The target is a toxin from Thermococcus: MNPYQLMKLIHSKNVEFIETVHFQNRLAGRDIPHDWIRRVFTNPQGIVGIIQQDEIGEKFLLYYSLDGDKDLVIVVKARQFKSKVRLTLITAYLQEKRRRMREDGK

The starting binder is a nanobody (VHH): QVQLAETGGGLVQPGGARTLSCAASESDIIFFLMGWYRQAPGKPRELVAEIAGNGVATYGDSLKGRFTISRDNAANTVNLQMNNLAPEDTALYYCNALQFLGPGRSDYWGQGTQVTVSS

Predicted starting complex, target first:
Amino acid sequence: MNPYQLMKLIHSKNVEFIETVHFQNRLAGRDIPHDWIRRVFTNPQGIVGIIQQDEIGEKFLLYYSLDGDKDLVIVVKARQFKSKVRLTLITAYLQEKRRRMREDGK
Amino acid sequence: QVQLAETGGGLVQPGGARTLSCAASESDIIFFLMGWYRQAPGKPRELVAEIAGNGVATYGDSLKGRFTISRDNAANTVNLQMNNLAPEDTALYYCNALQFLGPGRSDYWGQGTQVTVSS
């Protein structure tokens, strides 16, 4: 799967999610409300980027623009399943928006 | 993959206002971080404003309060409202579409529209 295909499936709501106890514990430890994760997939227009992390197109970073100076970054493993994608949510964290434009920010 | 066309430039009096418009084609702007940049002669290009598909905007450090970016995803357009213009705002203004899809960052640029503020 490539990032274009994943973006289209997310915007068309052709996504199934798997959340582990480990993922939920990571959110709590980083003070990330679970509602922010749901917002990414219910209102995907805030996704500013999808970066492929592996050669075979199974691991991705999703960048979501929050109010203020932070992005929400979600690490997912994706498995295409016919016309849908199953996303295993691995971890999430906050990142400064200036880091997504690192080359310009010097 | 996306083509951008800027309009709305021209000559303006100091203290005046102007709206720049960017029309996108060949792709929907909901997939892009949309932005306006400017470049005066002999200076580096600088960020004016950017806006995500959900309407969250970020502005260049010196431009807060005078400029407003907006996007209309249905019309596939992005606008920059500029108020209280001064001679230092004279520049070539570029529409930008930024996409972090694939192995890295991809920027798409319009040809630019000139804004000239007379002294």
């Amino acid at each position: 799967m490539n990032p274009y295909q994943l973006m289209k499936l997310i915007h068309s709501k052709n996504v199934e999610f798997i959340e582990t106890v480990h993922f939920q514990n990571r959110l709590a430890g980083r003070d990330i409300p679970h509602d922010w994760i749901r917002r990414v997939f219910t209102n995907p227009q805030g996704i500013v980027g999808i970066i492929q992390q592996d050669e075979i197109g199974e691991k991705f970073l999703l960048y979501y623009s929050l109010d203020g100076d932070k992005d929400l970054v979600i690490v997912v493993k994706a498995r295409q399943f016919k016309s849908k994608v199953r996303l295993t949510l691995i971890t999430a964290y906050l990142q400064e928006k200036r880091r997504r434009m690192r080359e310009d920010g010097k | 993959q996306v083509q951008l066309a800027e309009t709305g430039g021209g000559l303006v009096q100091p203290g005046g206002a102007r709206t720049l418009s960017c029309a996108a084609s060949e792709s929907d702007i909901i997939f892009f971080l949309m932005g306006w940049y400017r470049q005066a002669p002999g200076k580096p290009r600088e960020l004016v404003a950017e806006i995500a598909g959900n309407g969250v905007a970020t502005y260049g450090d010196s431009l807060k309060g005078r400029f407003t970016i907006s996007r209309d995803n249905a019309a596939n357009t992005v606008n920059l409202q500029m108020n209280n213009l001064a001679p230092e705002d004279t520049a070539l203004y570029y529409c930008n579409a930024l996409q972090f899809l694939g192995p890295g960052r991809s920027d798409y640029w319009g040809q630019g529209t000139q804004v000239t503020v007379s002294s």

Numbering runs sequentially along each chain, not by an antibody scheme. The site centres on a target strand, V48 to Q52, flanked by helical residues including P3, Y4, M7, Q45 and R100. In the binder's CDR3, F100 makes a backbone hydrogen bond with target I50, and L101 rests against target P3, Y4 and I50. In CDR2, G53 and N54 bond to the backbone of target Q45, while F31 of CDR1 lies against target M7 and H11. All structures and binding changes here are computed, not measured. Each trial is compared with the reference, the best design so far.

## Trial 1: Position 30

What is the expected effect of I to L at position 30?

Prediction: Essentially no change in binding, so the starting design remains the reference. I30 only grazes target H11 and Q45. Leucine sits more closely against Q45, but exchanging these similar hydrophobic side chains seems to matter little.

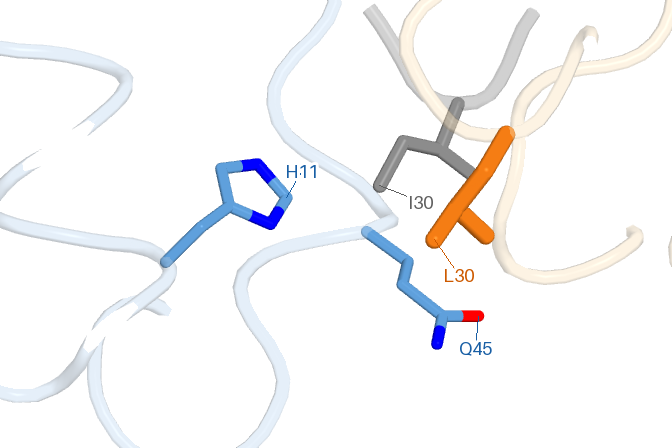
I to L at position 30 near target H11 and Q45, with the old side chain gray, the new one orange and target residues blue. Throughout, dashed lines are the polar contacts of just the one model drawn; the discussion ignores those that don't recur across predictions.

## Trial 2: Position 98

With L to S at position 98, does the binder hold on as well as before?

Prediction: Yes, and even better, making this the reference. L98 brushes target M101, whereas serine has no stable partner. Binder L47 now meets target M101 and binder T58 bonds to target K97, although other contacts go. The smaller residue may let its neighbours settle.

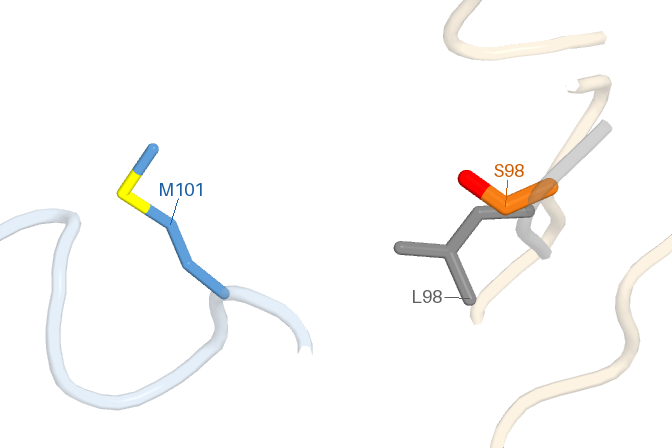
L to S at position 98, beside target M101.

## Trial 3: Positions 30, 100 and 102

Take I to S at position 30, F to Y at position 100 and G to R at position 102: does binding drop?

Prediction: No, it climbs, and all three substitutions enter the reference. Y100 adds a backbone bond to target V48 and lies against G49, I51 and R100. Binder R102 adds a backbone bond to target Q52 and leans on I51, while S30 loosens contact with target Q45. Longer pairing along the strand plausibly helps, but this trial cannot credit any single substitution.

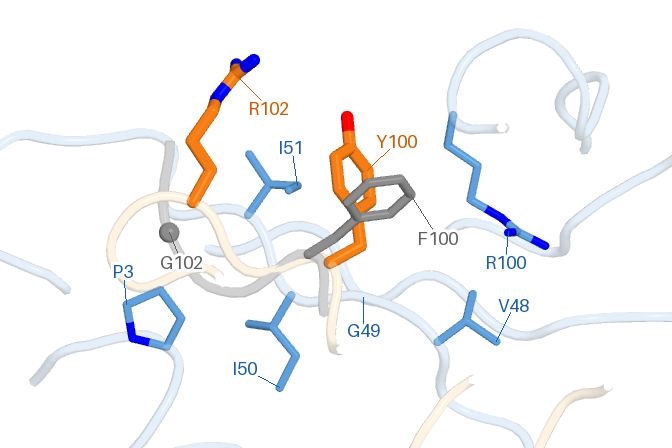
F to Y at position 100 and G to R at position 102, along target V48 to I51.

## Trial 4: Positions 100, 102 and 105

What should we expect from Y to F at position 100, R to G at position 102 and R to E at position 105?

Prediction: Greatly diminished binding. E105 turns a like-charge encounter with target R102 into a salt bridge, but F100 and G102 lose the backbone bonds to the strand. That loss probably outweighs the better charge match.

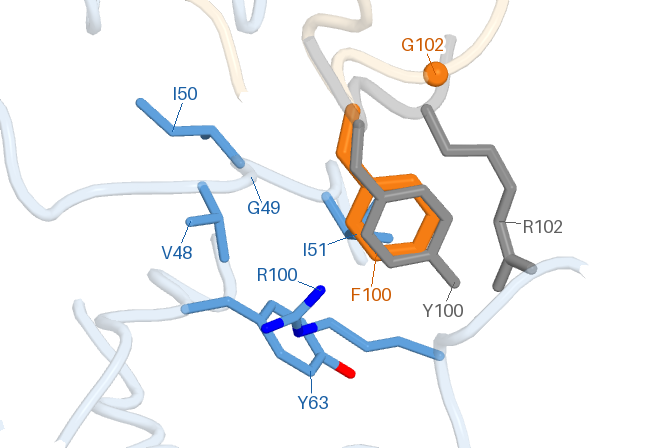
Y to F at position 100 and R to G at position 102, with target V48 to I51, Y63 and R100.

## Trial 5: Position 99

Does the binder hold on as well after Q to F at position 99?

Prediction: No, it holds less well. The ring keeps glutamine's contact with target M7 and adds I47 through I50, but binder Y100 loses target G49 and binder L101 loses target Y4. The bulk may displace useful neighbours.

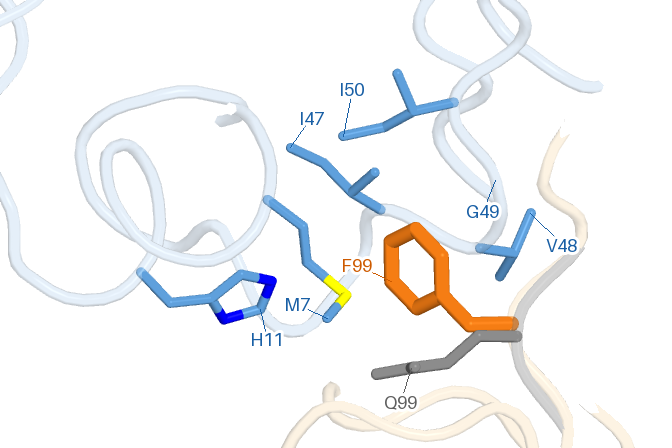
Q to F at position 99, among target M7, H11 and I47 to I50.

## Trial 6: Position 50

Judge E to Y at position 50: does binding drop?

Prediction: Yes, steeply. E50 forms a salt bridge with target R100, which a neutral ring cannot replace. The variant cannot be placed reliably on the target, so this explanation rests on the old contact alone.

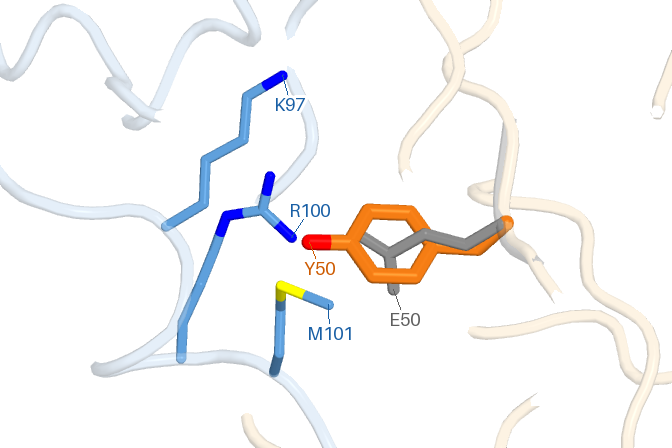
E to Y at position 50, overlaid on the reference pose near target K97, R100 and M101.

## Trial 7: Position 54

How is N to M at position 54 expected to affect binding?

Prediction: It weakens greatly. N54 bonds to the backbone of target Q45, touches G46 and hydrogen-bonds to Y64. Losing its compact polar amide may be the cause, though the variant's position is too uncertain to tell.

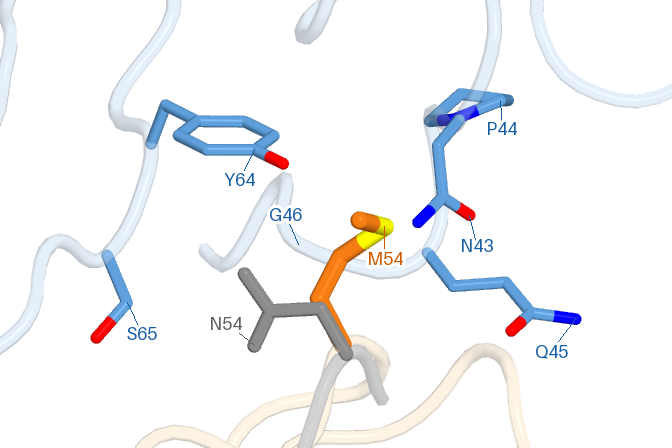
N to M at position 54, overlaid on the reference pose near target Q45, G46 and Y64.

## Trial 8: Positions 50, 100 and 107

With E to D at position 50, Y to V at position 100 and D to Q at position 107, is the hold as good as before?

Prediction: No, it is weaker. D50 keeps the salt bridge to target R100 and adds one to target R102, which Q107 gives up. Of tyrosine's contacts, V100 retains only the backbone bond to target I50. The missing ring is a reasonable suspect, but its effect is not isolated.

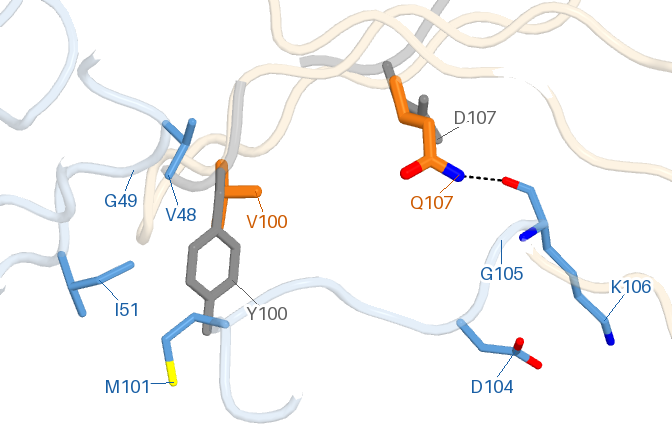
Y to V at position 100 and D to Q at position 107, with target V48, G49, I51 and D104 to K106.

## Trial 9: Position 96

Consider N to D at position 96: does binding fall?

Prediction: Yes, sharply. N96 only skims target R102, and aspartate finds no lasting partner. Binder Y100 loses its bond to target V48, and binder V56 leaves target L66. The new charge may unsettle the loop, but direct contacts do not explain so large a fall.

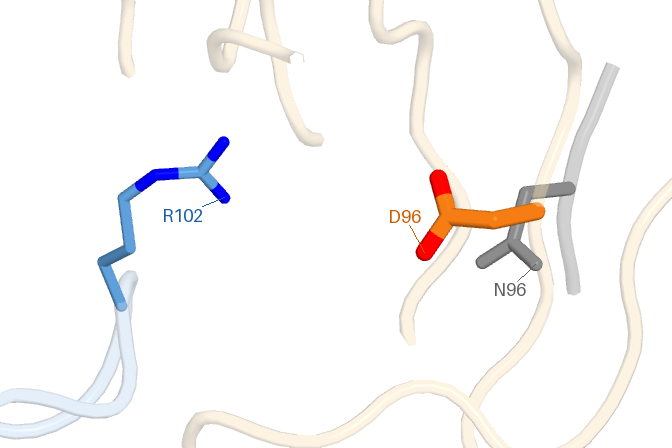
N to D at position 96, near target R102.

## Trial 10: Position 58

What is the likely effect of T to G at position 58?

Prediction: Diminished binding. Threonine hydrogen-bonds to target K97 and nestles against M101, a double role suited to its hydroxyl and methyl groups. Glycine makes neither contact, which probably accounts for the decline.

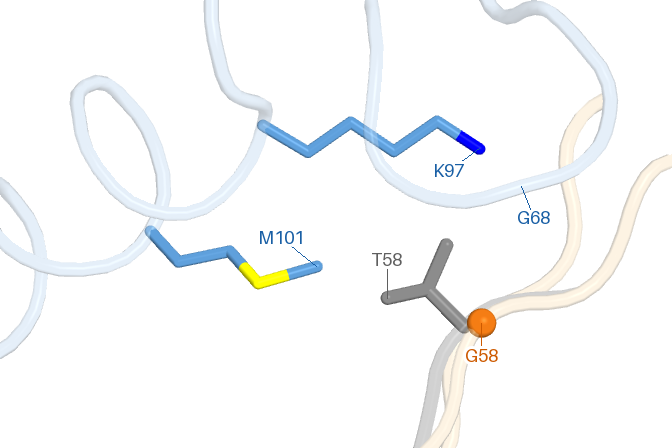
T to G at position 58, with target G68, K97 and M101.

## Trial 11: Positions 30, 101 and 102

Does the binder hold on as well with S to I at position 30, L to F at position 101 and R to G at position 102?

Prediction: No, far less well. I30 regains contact with target Q45, but F101 leaves the patch that leucine fills among target P3, Y4, M7 and I50. G102 loses the backbone bonds to target I50 and Q52. Both CDR3 substitutions may contribute.

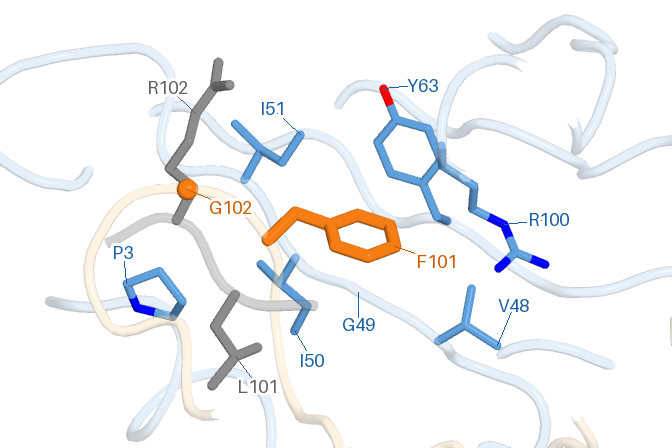
L to F at position 101 and R to G at position 102, with target P3 and V48 to I51.

## Trial 12: Position 102

Judge R to S at position 102: does binding drop?

Prediction: Yes, it drops. Serine still touches target I51 and bonds to Q52, but arginine's backbone pairing with I50 and Q52 is gone. Binder Y100 also loses its bond to target V48, suggesting that arginine supports the neighbouring pairing.

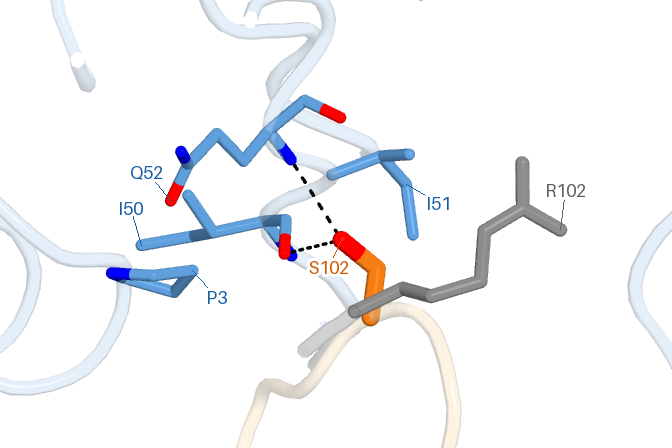
R to S at position 102, beside target P3 and I50 to Q52.

## Trial 13: Position 102 again

What do we expect from R to G at position 102 alone?

Prediction: Weaker binding. Glycine keeps the backbone bond to target I50 but loses I51 and Q52, and binder Y100 again loses its bond to target V48. With the serine result, this supports a contribution from arginine itself, perhaps through its long side chain lying against target I51.

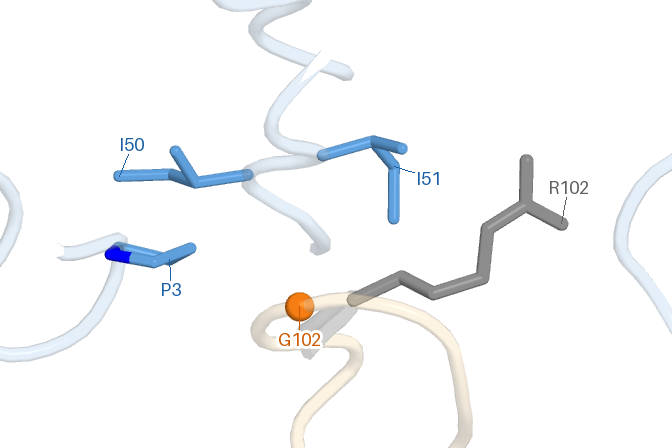
R to G at position 102, beside target P3, I50 and I51.

## Trial 14: Position 103

After P to E at position 103, is the target held as well as before?

Prediction: No, much less well. Proline fits against target P3 and Q52, while glutamate makes no stable contact, and binder L101 slips off target I50. Proline's ring may both supply a nonpolar surface and shape the loop.

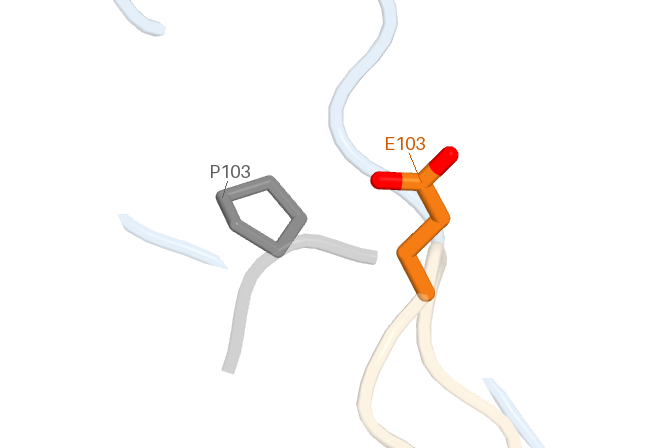
P to E at position 103, with the old binder overlaid on the new pose and no target residue close enough to draw.

## Trial 15: Position 107

Consider D to G at position 107: does binding decline?

Prediction: Yes, by a wide margin. The salt bridge to target R102 disappears with no replacement at this position, the binder shifts, and its Y100 loses the bond to target V48. Glycine may leave the loop too flexible.

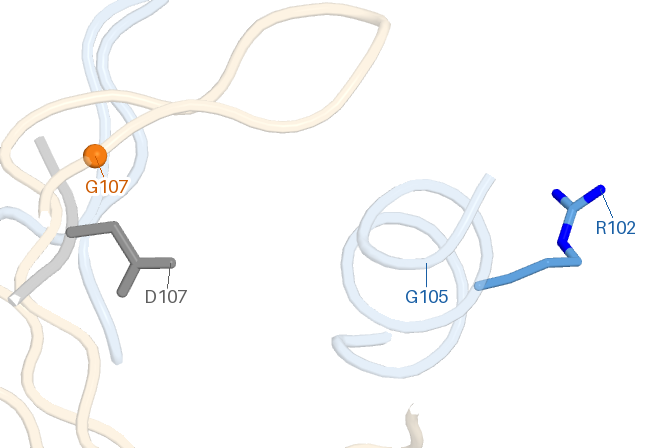
D to G at position 107, near target R102 and G105.

## Trial 16: Position 53

What is the expected effect of G to A at position 53?

Prediction: Much weaker binding. G53 makes a backbone bond with target Q45, and the variant has no dependable modelled placement. Even a methyl group may crowd this close approach, or the turn may need glycine's backbone freedom.

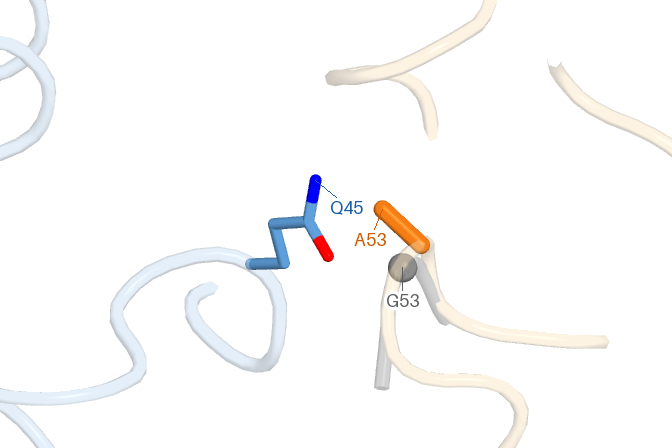
G to A at position 53, beside target Q45.

## Trial 17: Positions 98, 100 and 105

With S to D at position 98, Y to I at position 100 and R to L at position 105, does the binder hold on as well?

Prediction: No, its hold is far weaker. D98 has no stable partner, and I100 leaves the strand for target P3 and Y4. Position 105 trades a hydrogen bond to target K106 for one to Y4. CDR3 appears to rearrange, though no one substitution can be blamed.

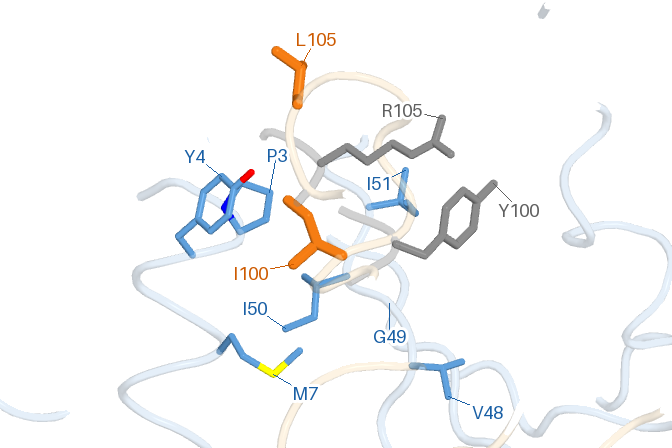
Y to I at position 100 and R to L at position 105, with target P3, Y4 and V48 to I51.

## Trial 18: Position 54 again

Judge N to R at position 54: does binding drop?

Prediction: Yes, heavily. Arginine keeps asparagine's contacts with target Q45, G46 and Y64 and adds a bond to S65, so local contacts do not explain the result. Binder V56 does lose target L66. Since methionine also fares badly, this position may need a short side chain.

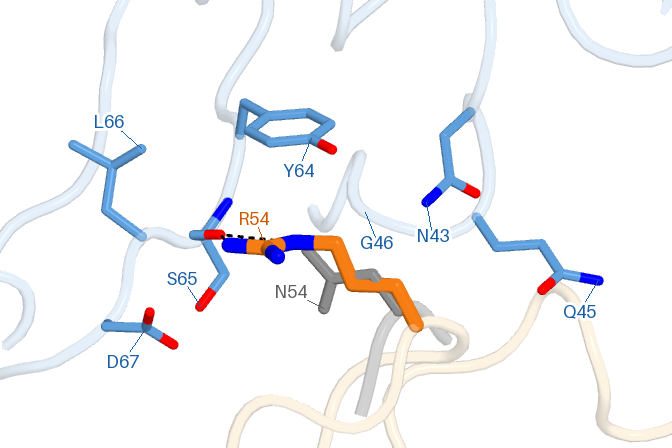
N to R at position 54, among target Q45, G46 and Y64 to D67.

## Trial 19: Position 107 again

What should D to I at position 107 do to binding?

Prediction: Enhance it greatly, and this variant becomes the reference. The salt bridge to target R102 goes, but I107 and binder Y37 both settle against target K106. Binder R105 also no longer sits near the like charge of target R102. Glycine loses the same bridge and fares badly, so the gain plausibly comes from isoleucine's nonpolar bulk meeting the lysine's hydrocarbon stem.

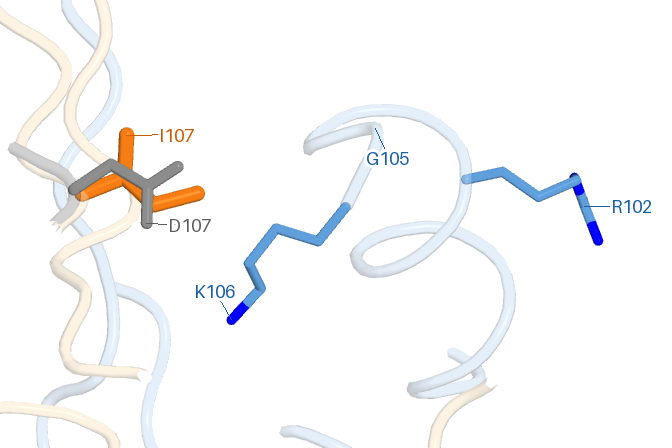
D to I at position 107, with target R102, G105 and K106.

## What this target wants

The best design overall is: QVQLAETGGGLVQPGGARTLSCAASESDISFFLMGWYRQAPGKPRELVAEIAGNGVATYGDSLKGRFTISRDNAANTVNLQMNNLAPEDTALYYCNASQYLRPGRSIYWGQGTQVTVSS

It carries S30, S98, Y100, R102 and I107, and is predicted to bind far better than the start, with a confidently modelled interface.

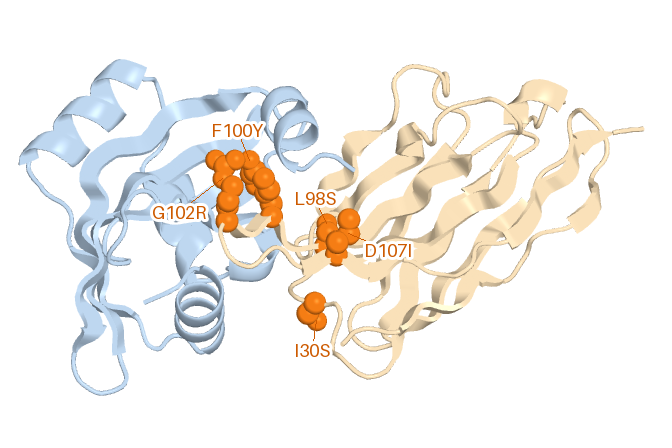
The final complex, with the target pale blue, the binder pale orange and side chains that differ from the start as orange spheres.

The predictions favor a CDR3 that pairs its backbone with target V48, I50 and Q52. Aromatic Y100 and long R102 cover that strand, while nonpolar L101 and rigid P103 meet the helix around target P3. Near target K106, they favor hydrophobic I107 and small, neutral, polar residues at binder positions 96 and 98, both of which hydrogen-bond to that lysine in the final design.

In CDR2, they favor glycine at 53, compact asparagine at 54, an acid at 50 facing target R100, and threonine at 58 against target K97 and M101. Binder position 30 appears more tolerant.

They disfavor added bulk at binder positions 50, 53, 54 and 99, negative charge at 96 and 103, small residues at 102, and glycine at 58 or 107. Extra contacts alone do not assure better predicted binding, especially when CDR3 loses its fit along the target strand.